# Tuning an antibody against an F420-dependent oxidoreductase

The surface covered by this antibody combined exposed β-strands, neighboring helices and loops, with hydrophobic side chains set among charged ones. It belonged to a TIGR03618 family F420-dependent PPOX class oxidoreductase from an Actinomycetes bacterium.

Target sequence: MSVMSSTNEKFLAILQGPYTGVLTTLFADGSPQSTPVWFLLDGDDVLFSTTAGAQKLRNIMGDGRATFAVYDPADDMSYVEVRGAIKISEDPTADTRDRIVQKHGYVDGSAFDAQGTQRFTLRLTPTKIIGR

Starting antibody Fv: VH: QVQLQESGPGLVKPSETLSLTCAVSGYSIIRNDYLGWIRQPPGKGLEWIGSIQGSGSTYYNPSLKSRVTISVDTSKNQFSLKLSSVTAADTAVYYCAGRFKAFGYRENWGQGTLVTVSS VL: QSVLTQPPSVSAAPGQKVTISCSGSSSIMRRFVTSWYQQLPGTAPKRLIYDDNKRASGIPDRFSGSKSGTSATLGITGLQTGDEADYYCGTYDITKGRVFGGGTKLEIK

The two are predicted to dock like this:
Amino acid sequence: MSVMSSTNEKFLAILQGPYTGVLTTLFADGSPQSTPVWFLLDGDDVLFSTTAGAQKLRNIMGDGRATFAVYDPADDMSYVEVRGAIKISEDPTADTRDRIVQKHGYVDGSAFDAQGTQRFTLRLTPTKIIGR
Amino acid sequence: QVQLQESGPGLVKPSETLSLTCAVSGYSIIRNDYLGWIRQPPGKGLEWIGSIQGSGSTYYNPSLKSRVTISVDTSKNQFSLKLSSVTAADTAVYYCAGRFKAFGYRENWGQGTLVTVSS
Amino acid sequence: QSVLTQPPSVSAAPGQKVTISCSGSSSIMRRFVTSWYQQLPGTAPKRLIYDDNKRASGIPDRFSGSKSGTSATLGITGLQTGDEADYYCGTYDITKGRVFGGGTKLEIK
């Protein structure tokens, strides 16, 4: 049984919502970098989309540990934090980008990228999910 | 029912340019499709040569980049490989392959074509 | 030299189980997902496994993938004579692009 499949329904509802969360990755010296991100719940994992050359991609290549925090803006005392490790996959058709932007109501994901942009999928597999 | 088929000369002289075309049938190439070339020397493993998106953006194996050009022609529903200055080391079966947005990005391969570099 | 290392061959009898390993550097194996390909004699490769452990469409569940540390493993149970093929692991290297292992020949005896 995965960590995600045993998570309470309130946390799952937040993770399925069209919200902006914060992904924290680690620099080589262990210091954190936090950036706002869109995301997608995909089975037991949380997906993000990034580009070649992004600092968060370089961070994850050195250390895959990450945390992701997100809250429902209608109830800002409630939030979910997902702790785990990220694996990287090539996303040459930009499928993850397109699925994420579609969740936020956009039809054409290619409008988000300059020509020649190379996309990667970040797959966060939870080791712990907490919140309130 | 996407099908890919390689075509081109099976024999190329050293120092000349290897030129192959991959015809795509059962599907029309679109902007986000990802199309590539992989080769396999006889009795050896697979080597990625490079790829092109339907939009024209290219990605090359750095070990071959100086000799490789990949292009796409959406009006003919084809994409191509040119590999310049060939030697006997370029003798291989050449495969075209694609990941197509309309088919859930499944990886589809052509049957392969042997190209021999010999004088 | 291949970036990913596989044994050159493995063998087993029909109905048995076999595993095929694929190892590489920590920077590749710990961070990037692994795919597995089957190449039947005289045919093009076919992707069996992607994202370390997910089966491609139409692939029976007797094929499985896993990864631990710097080693990925393809598992095949209930071996059939039609499984005799070459098997390749593949991944993505940020500097080299798509990379493949040297291949493993599975012999069914």
């Amino acid at each position: 049984m995965s960590v995600m499949s045993s998570t309470n329904e309130k946390f799952l509802a937040i993770l399925q919502g069209p919200y902006t969360g914060v992904l924290t990755t680690l620099f080589a010296d262990g210091s954190p970098q936090s950036t706002p991100v869109w995301f997608l719940l995909d089975g037991d994992d949380v997906l993000f989309s990034t580009t070649a050359g992004a600092q968060k991609l370089r961070n994850i290549m050195g250390d895959g540990r990450a945390t992701f925090a997100v809250y429902d803006p209608a109830d800002d005392m409630s939030y979910v934090e997902v702790r785990g490790a990220i694996k990287i996959s090539e996303d040459p058709t930009a499928d993850t980008r397109d699925r994420i932007v579609q969740k936020h109501g956009y039809v054409d994901g290619s409008a988000f990228d300059a020509q020649g942009t190379q996309r990667f999928t970040l797959r966060l597999t939870p080791t712990k999910i907490i919140g309130r | 029912q996407v099908q890919l088929q390689e075509s081109g000369p099976g024999l190329v002289k050293p120092s000349e340019t290897l030129s192959l075309t991959c015809a795509v049938s059962g599907y029309s190439i679109i902007r986000n499709d990802y199309l590539g070339w992989i080769r396999q020397p006889p009795g050896k493993g697979l080597e990625w040569i490079g790829s092109i998106q339907g939009s024209g953006s290219t990605y090359y194996n750095p070990s071959l980049k100086s000799r490789v050009t990949i292009s796409v022609d959406t009006s003919k529903n084809q994409f191509s490989l040119k590999l310049s200055s060939v030697t006997a080391a370029d003798t291989a079966v050449y495969y075209c392959a694609g990941r197509f947005k309309a088919f859930g990005y499944r990886e589809n391969w052509g049957q392969g074509t042997l190209v021999t570099v010999s004088s | 030299q291949s970036v990913l290392t596989q044994p050159p061959s493995v063998s087993a009898a029909p109905g048995q189980k076999v595993t095929i390993s694929c190892s590489g550097s920590s920077s590749i194996m710990r961070r990037f997902v692994t795919s597995w390909y089957q190449q039947l004699p005289g045919t093009a490769p076919k992707r069996l496994i992607y994202d370390d452990n997910k089966r491609a469409s139409g692939i029976p569940d007797r094929f499985s993938g896993s990864k631990s540390g710097t080693s990925a493993t393809l598992g095949i149970t209930g071996l059939q004579t039609g499984d005799e093929a070459d098997y390749y692991c593949g991944t993505y290297d940020i500097t080299k692009g798509r990379v493949f292992g040297g291949g493993t020949k599975l012999e069914i005896k």

All structures and binding outcomes here were computational estimates, and none was measured. Antibody residues are marked HC (heavy chain) or LC (light chain) and numbered sequentially along each chain. Unmarked residues belong to the target.

## The contacts around E90

The first design carried HC N32F and LC R30T. HC N32, in CDR-H1, had grazed P92, T93, R97 and D98, while LC R30, in CDR-L1, just reached K87. Predicted affinity decreased sharply. The phenylalanine settled against S110 and the threonine stayed near K87, but the HC Y34 hydrogen bond to E90 and the LC D51 salt bridge to R123 disappeared. The bulky ring may have shifted the interface, although neither mutation was tested alone.

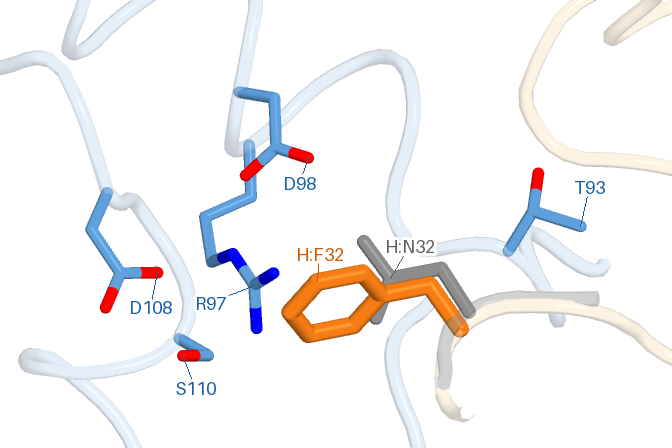
HC N32F near T93, R97, D98 and S110, with the old side chain gray, the new one orange and target residues blue. The close-ups each come from a single predicted structure, whose polar contacts are dashed; some don't hold up in repeat predictions, and the text doesn't count them.

LC Y92R replaced a CDR-L3 tyrosine that lay against E90 and F120 and hydrogen-bonded to Q118. This design ranked far lower than the start. It could not be placed reliably on the target, so its contacts were unknown. A flexible, charged side chain was probably a poor substitute for the ring.

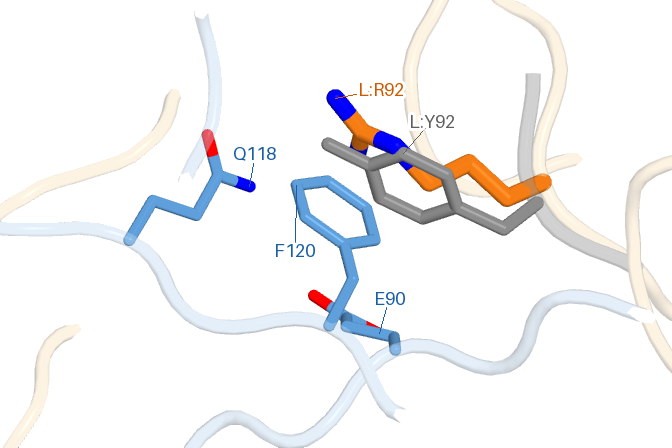
LC Y92R laid onto the earlier design's pose, beside E90, Q118 and F120.

HC R31K/Y34D changed two CDR-H1 residues. The arginine had brushed S110, and the tyrosine had rested on P92 while hydrogen-bonding to E90. Predicted affinity increased, making this the best design so far. The lysine made no lasting contact and the aspartate still met P92, while HC R99 now reached P92, LC R98 reached E90, and HC Y59 bonded to the G116 backbone. Removing the large ring may have let these neighbors approach. Both mutations were carried forward.

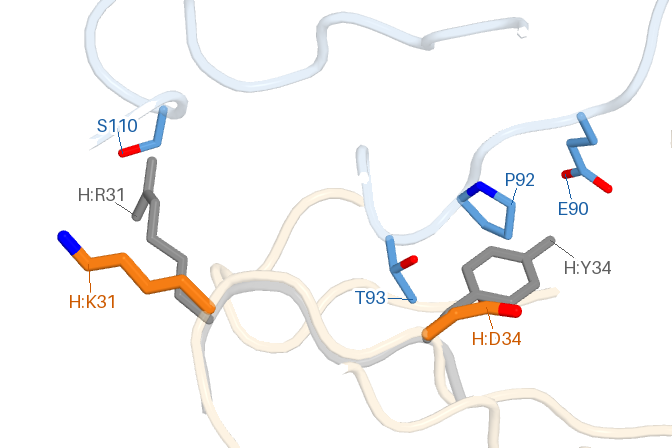
HC R31K/Y34D with E90, P92, T93 and S110.

HC Y105F was next paired with LC R98W. The CDR-H3 tyrosine had only skimmed T96, whereas the CDR-L3 arginine formed a salt bridge with E90. The pair was inferior by the score to the best design so far. Phenylalanine packed against D95, but tryptophan hardly reached E90. Poor accommodation of the indole was one possible cause.

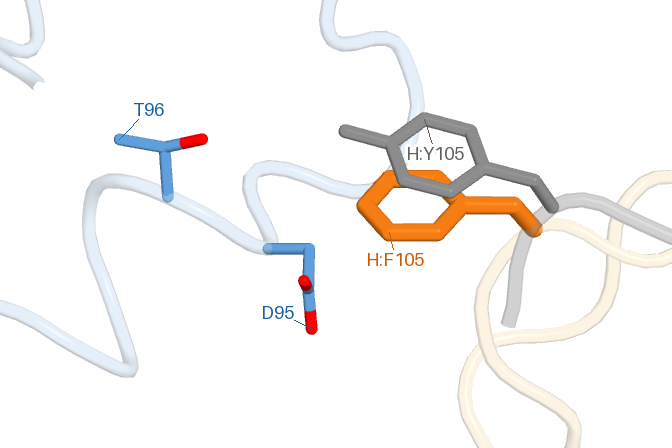
HC Y105F beside D95 and T96.

LC S27G/Y92K altered a serine with no stable target contact and the tyrosine that met E90, Q118 and F120. The design was expected to be a much weaker binder. Glycine lay at the edge of M61 and lysine kept the tyrosine's partners, but LC R98 let go of E90. Reaching the same residues apparently did not make up for losing a flat aromatic face.

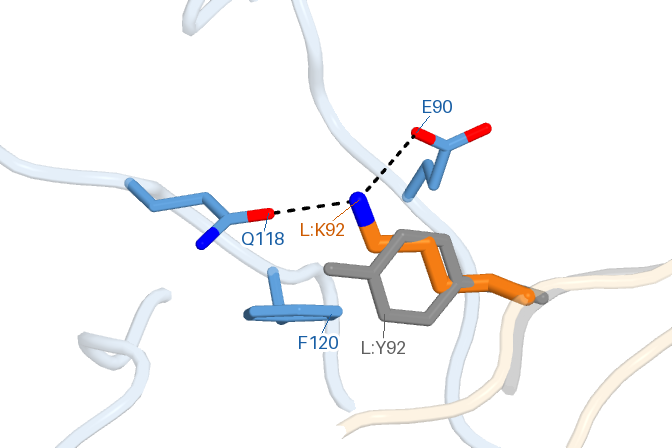
LC Y92K among E90, Q118 and F120.

## CDR-L1 and the strand at I88

LC V33T added a hydroxyl to a residue that packed against S89 and shared a backbone hydrogen bond with I88. Predicted affinity was essentially unchanged, and the mutation was not kept. Both contacts survived, probably because threonine preserved valine's branched shape.

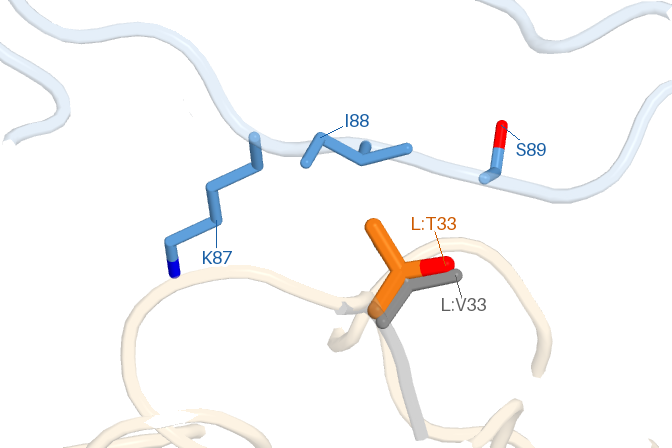
LC V33T alongside K87, I88 and S89.

LC R31A shortened an arginine that lay across I60 and M61 and also paired with the I88 backbone. The design ranked higher and became the best so far. Alanine retained the M61 contact and the backbone bond, while neighboring LC R30 gained a hydrogen bond to the M61 backbone. The smaller residue may have helped the loop settle without the cost of ordering a long side chain.

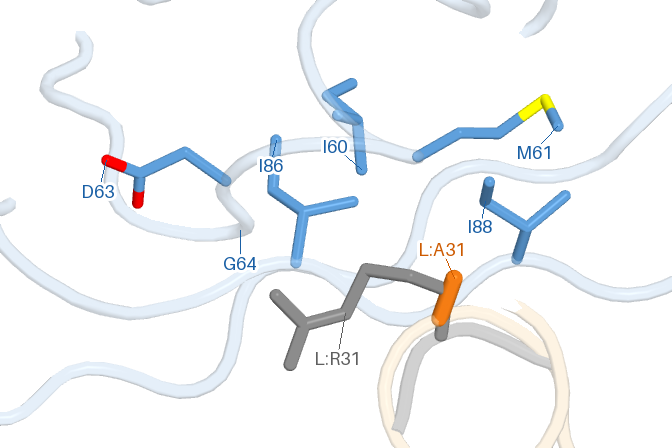
LC R31A with I60, M61 and I88.

LC R30S/D51V then replaced that neighboring arginine and a CDR-L2 aspartate in marginal contact with S89 and R123. The ranking hardly moved, and neither mutation was retained. Serine lost the M61 bond and only grazed K87, while valine packed against R123. The loss and gain may have canceled, or both may have mattered little.

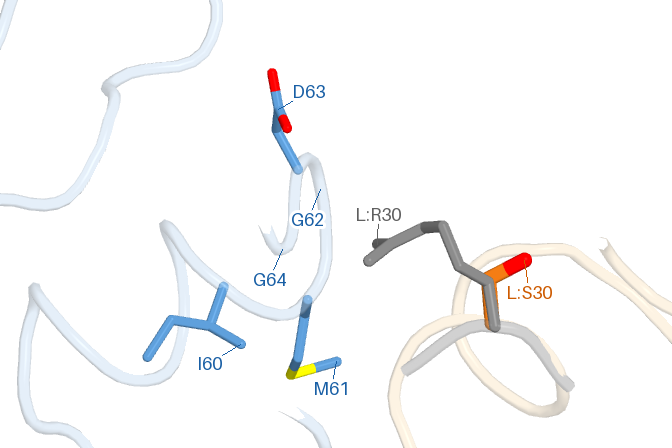
LC R30S beside the target segment from I60 to G64.

## The P92 loop and the patch around I88 and F120

HC R99W exchanged a CDR-H3 arginine that leaned on P92. The design was comparable by the score and was set aside. Tryptophan leaned on P92 too, suggesting that this contact did not require a charge.

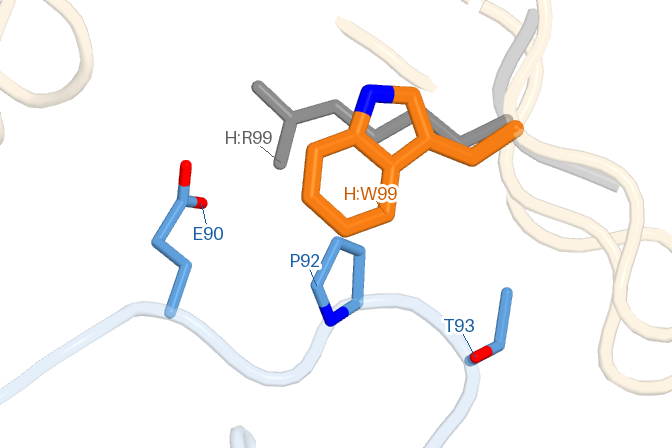
HC R99W near E90, P92 and T93.

LC Y92F removed the hydroxyl from the tyrosine that bonded to Q118. Predicted affinity stayed about level, and tyrosine was retained. The ring still packed against E90 and F120, although the Q118 bond and the salt bridge from LC R98 to E90 were gone. This single substitution suggested that the ring mattered more than either polar interaction.

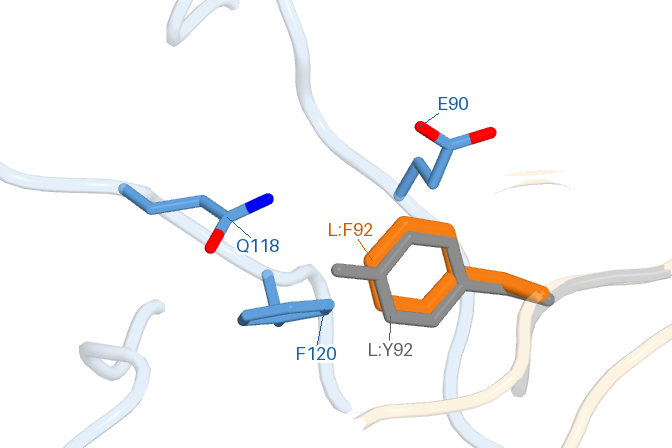
LC Y92F with E90, Q118 and F120.

HC R99K and LC V33S changed the arginine on P92 and the valine against I88 and S89. Together they were expected to reduce affinity. Lysine scarcely reached P92 and T93. Serine kept the backbone pairing and added hydrogen bonds to I88 and S89, and LC D51 also bonded to S89. Because polar groups must give up water to pair, these bonds may not have repaid the lost packing.

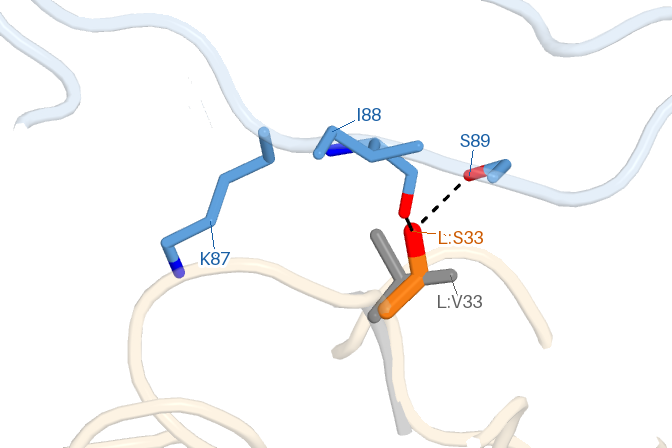
LC V33S beside K87, I88 and S89.

LC V33I/Y92I placed isoleucine at both the valine beside S89 and the tyrosine over E90 and F120. The design ranked far lower. Those packing contacts persisted, but the Q118 bond, the LC R98 salt bridge and an HC S55 backbone bond to Q115 were lost. Since phenylalanine had shed the first two harmlessly, the missing ring was a likelier cause, though LC V33I could have contributed.

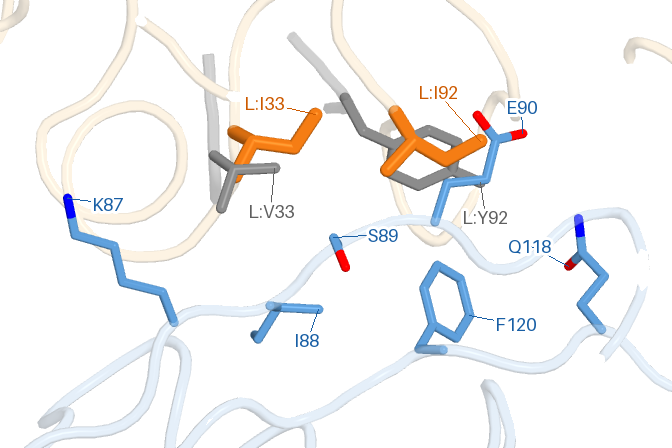
LC V33I/Y92I with K87 through E90, Q118 and F120.

HC D34G/Y105L replaced the aspartate on P92 and a tyrosine that now only brushed D95. Predicted affinity was similar, so the best design so far stood. Glycine made faint contact with P92 and T93, and leucine had no steady partner. LC D51 regained its salt bridge to R123 as LC R98 lost its own to E90. The aspartate at HC 34 therefore seemed dispensable.

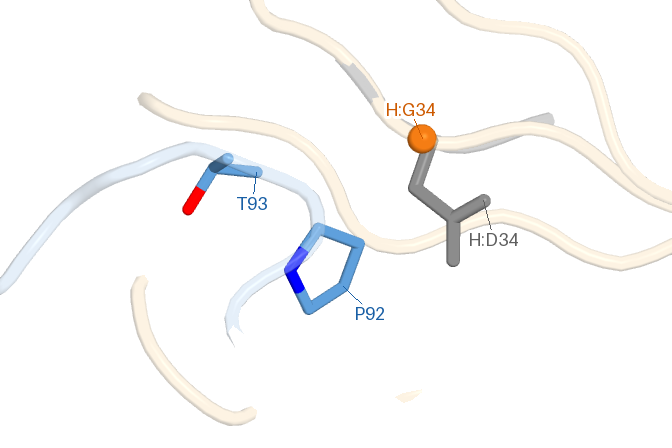
HC D34G next to P92 and T93.

LC R30H/F32D changed the arginine bonded to the M61 backbone and a phenylalanine nestled among M61, I88 and F120. The result was far inferior by the score. Histidine just reached K87, aspartate just reached I88, and LC R98 left E90. Serine had been tolerated at LC 30, so the likelier problem was putting a carboxylate where a ring had covered hydrophobic surface.

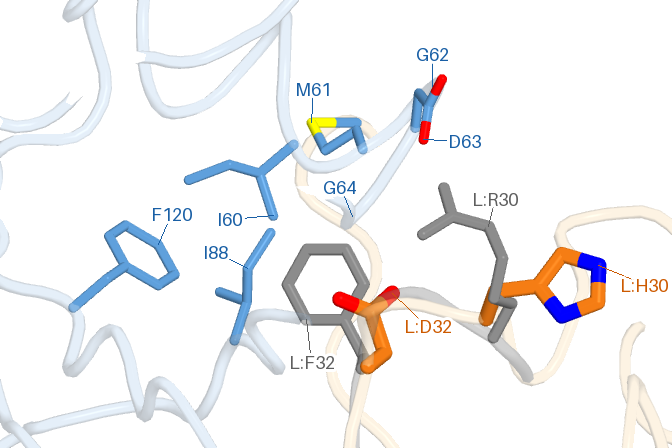
LC R30H/F32D with I60 through G64, I88 and F120.

## The flanks at Q118 and M61

HC Y59F/Y105E altered two tyrosines. The first, in CDR-H2, had rested on Q118 and bonded to the G116 backbone, and the second had skirted D95. The pair was expected to enhance affinity and was carried forward. Phenylalanine kept the Q118 contact without the hydrogen bond, and glutamate found no stable partner. These contacts did not explain the gain, and neither mutation could be credited alone.

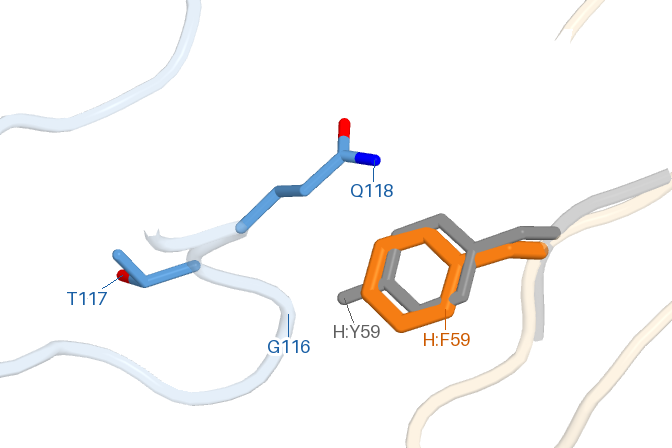
HC Y59F beside G116, T117 and Q118.

LC A31Y/Y92I replaced the alanine against M61 and the tyrosine contacting E90, Q118 and F120. Predicted affinity decreased relative to the best design so far. The new tyrosine spread across M61 through G64, but LC R30 lost the hydrogen bonds it had by then formed to the backbone of I60, M61 and G62. Isoleucine again met E90 and F120 without bonding to Q118. Crowding in CDR-L1 and loss of the CDR-L3 ring may both have contributed.

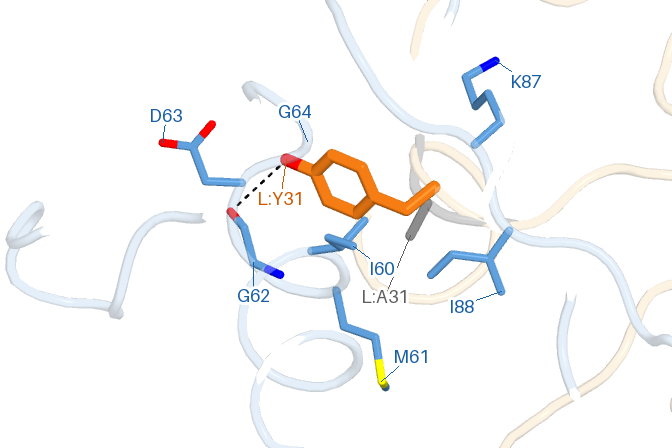
LC A31Y with I60 through G64, K87 and I88.

## The whole interface

The best design overall carried HC R31K/Y34D/Y59F/Y105E and LC R31A. It ranked far higher than the start, and its interface was predicted with confidence.

Final sequences: VH: QVQLQESGPGLVKPSETLSLTCAVSGYSIIKNDDLGWIRQPPGKGLEWIGSIQGSGSTFYNPSLKSRVTISVDTSKNQFSLKLSSVTAADTAVYYCAGRFKAFGERENWGQGTLVTVSS VL: QSVLTQPPSVSAAPGQKVTISCSGSSSIMRAFVTSWYQQLPGTAPKRLIYDDNKRASGIPDRFSGSKSGTSATLGITGLQTGDEADYYCGTYDITKGRVFGGGTKLEIK

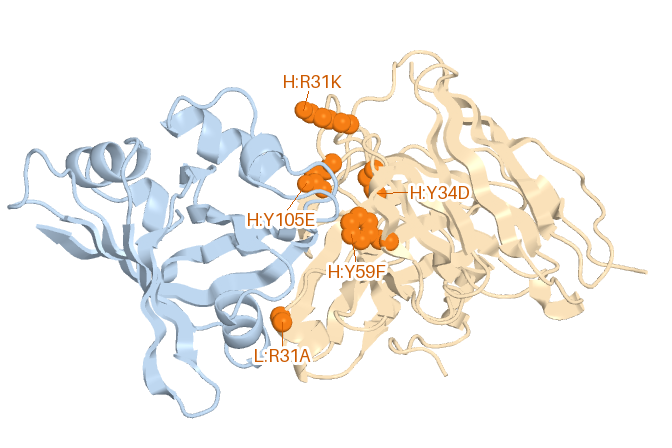
The final complex, with the target pale blue, the antibody pale orange and side chains that differ from the start as orange spheres.

The predictions favored aromatic rings at LC 32 and LC 92, covering M61, I88, F120 and E90. Tyrosine and phenylalanine served about equally at LC 92. Beside them, the backbones of LC 31 and LC 33 paired with I88. Alanine was preferred at LC 31, and valine or threonine suited LC 33.

On the heavy chain, the favored designs had a small residue at HC 34, arginine or tryptophan at HC 99 against P92, and a ring at HC 59 on Q118. The final model also held salt bridges from HC K31 to D108, HC K101 to D95 and D98, LC D52 to K87 and LC R98 to E90, although none was tested in isolation.

The predictions argued against charged residues in place of either light-chain ring and against isoleucine at LC 92. More tentatively, since the evidence came from paired mutations, they disfavored bulky rings at HC 32, LC 31 and LC 98, and trading close packing along the I88 strand for extra hydrogen bonds.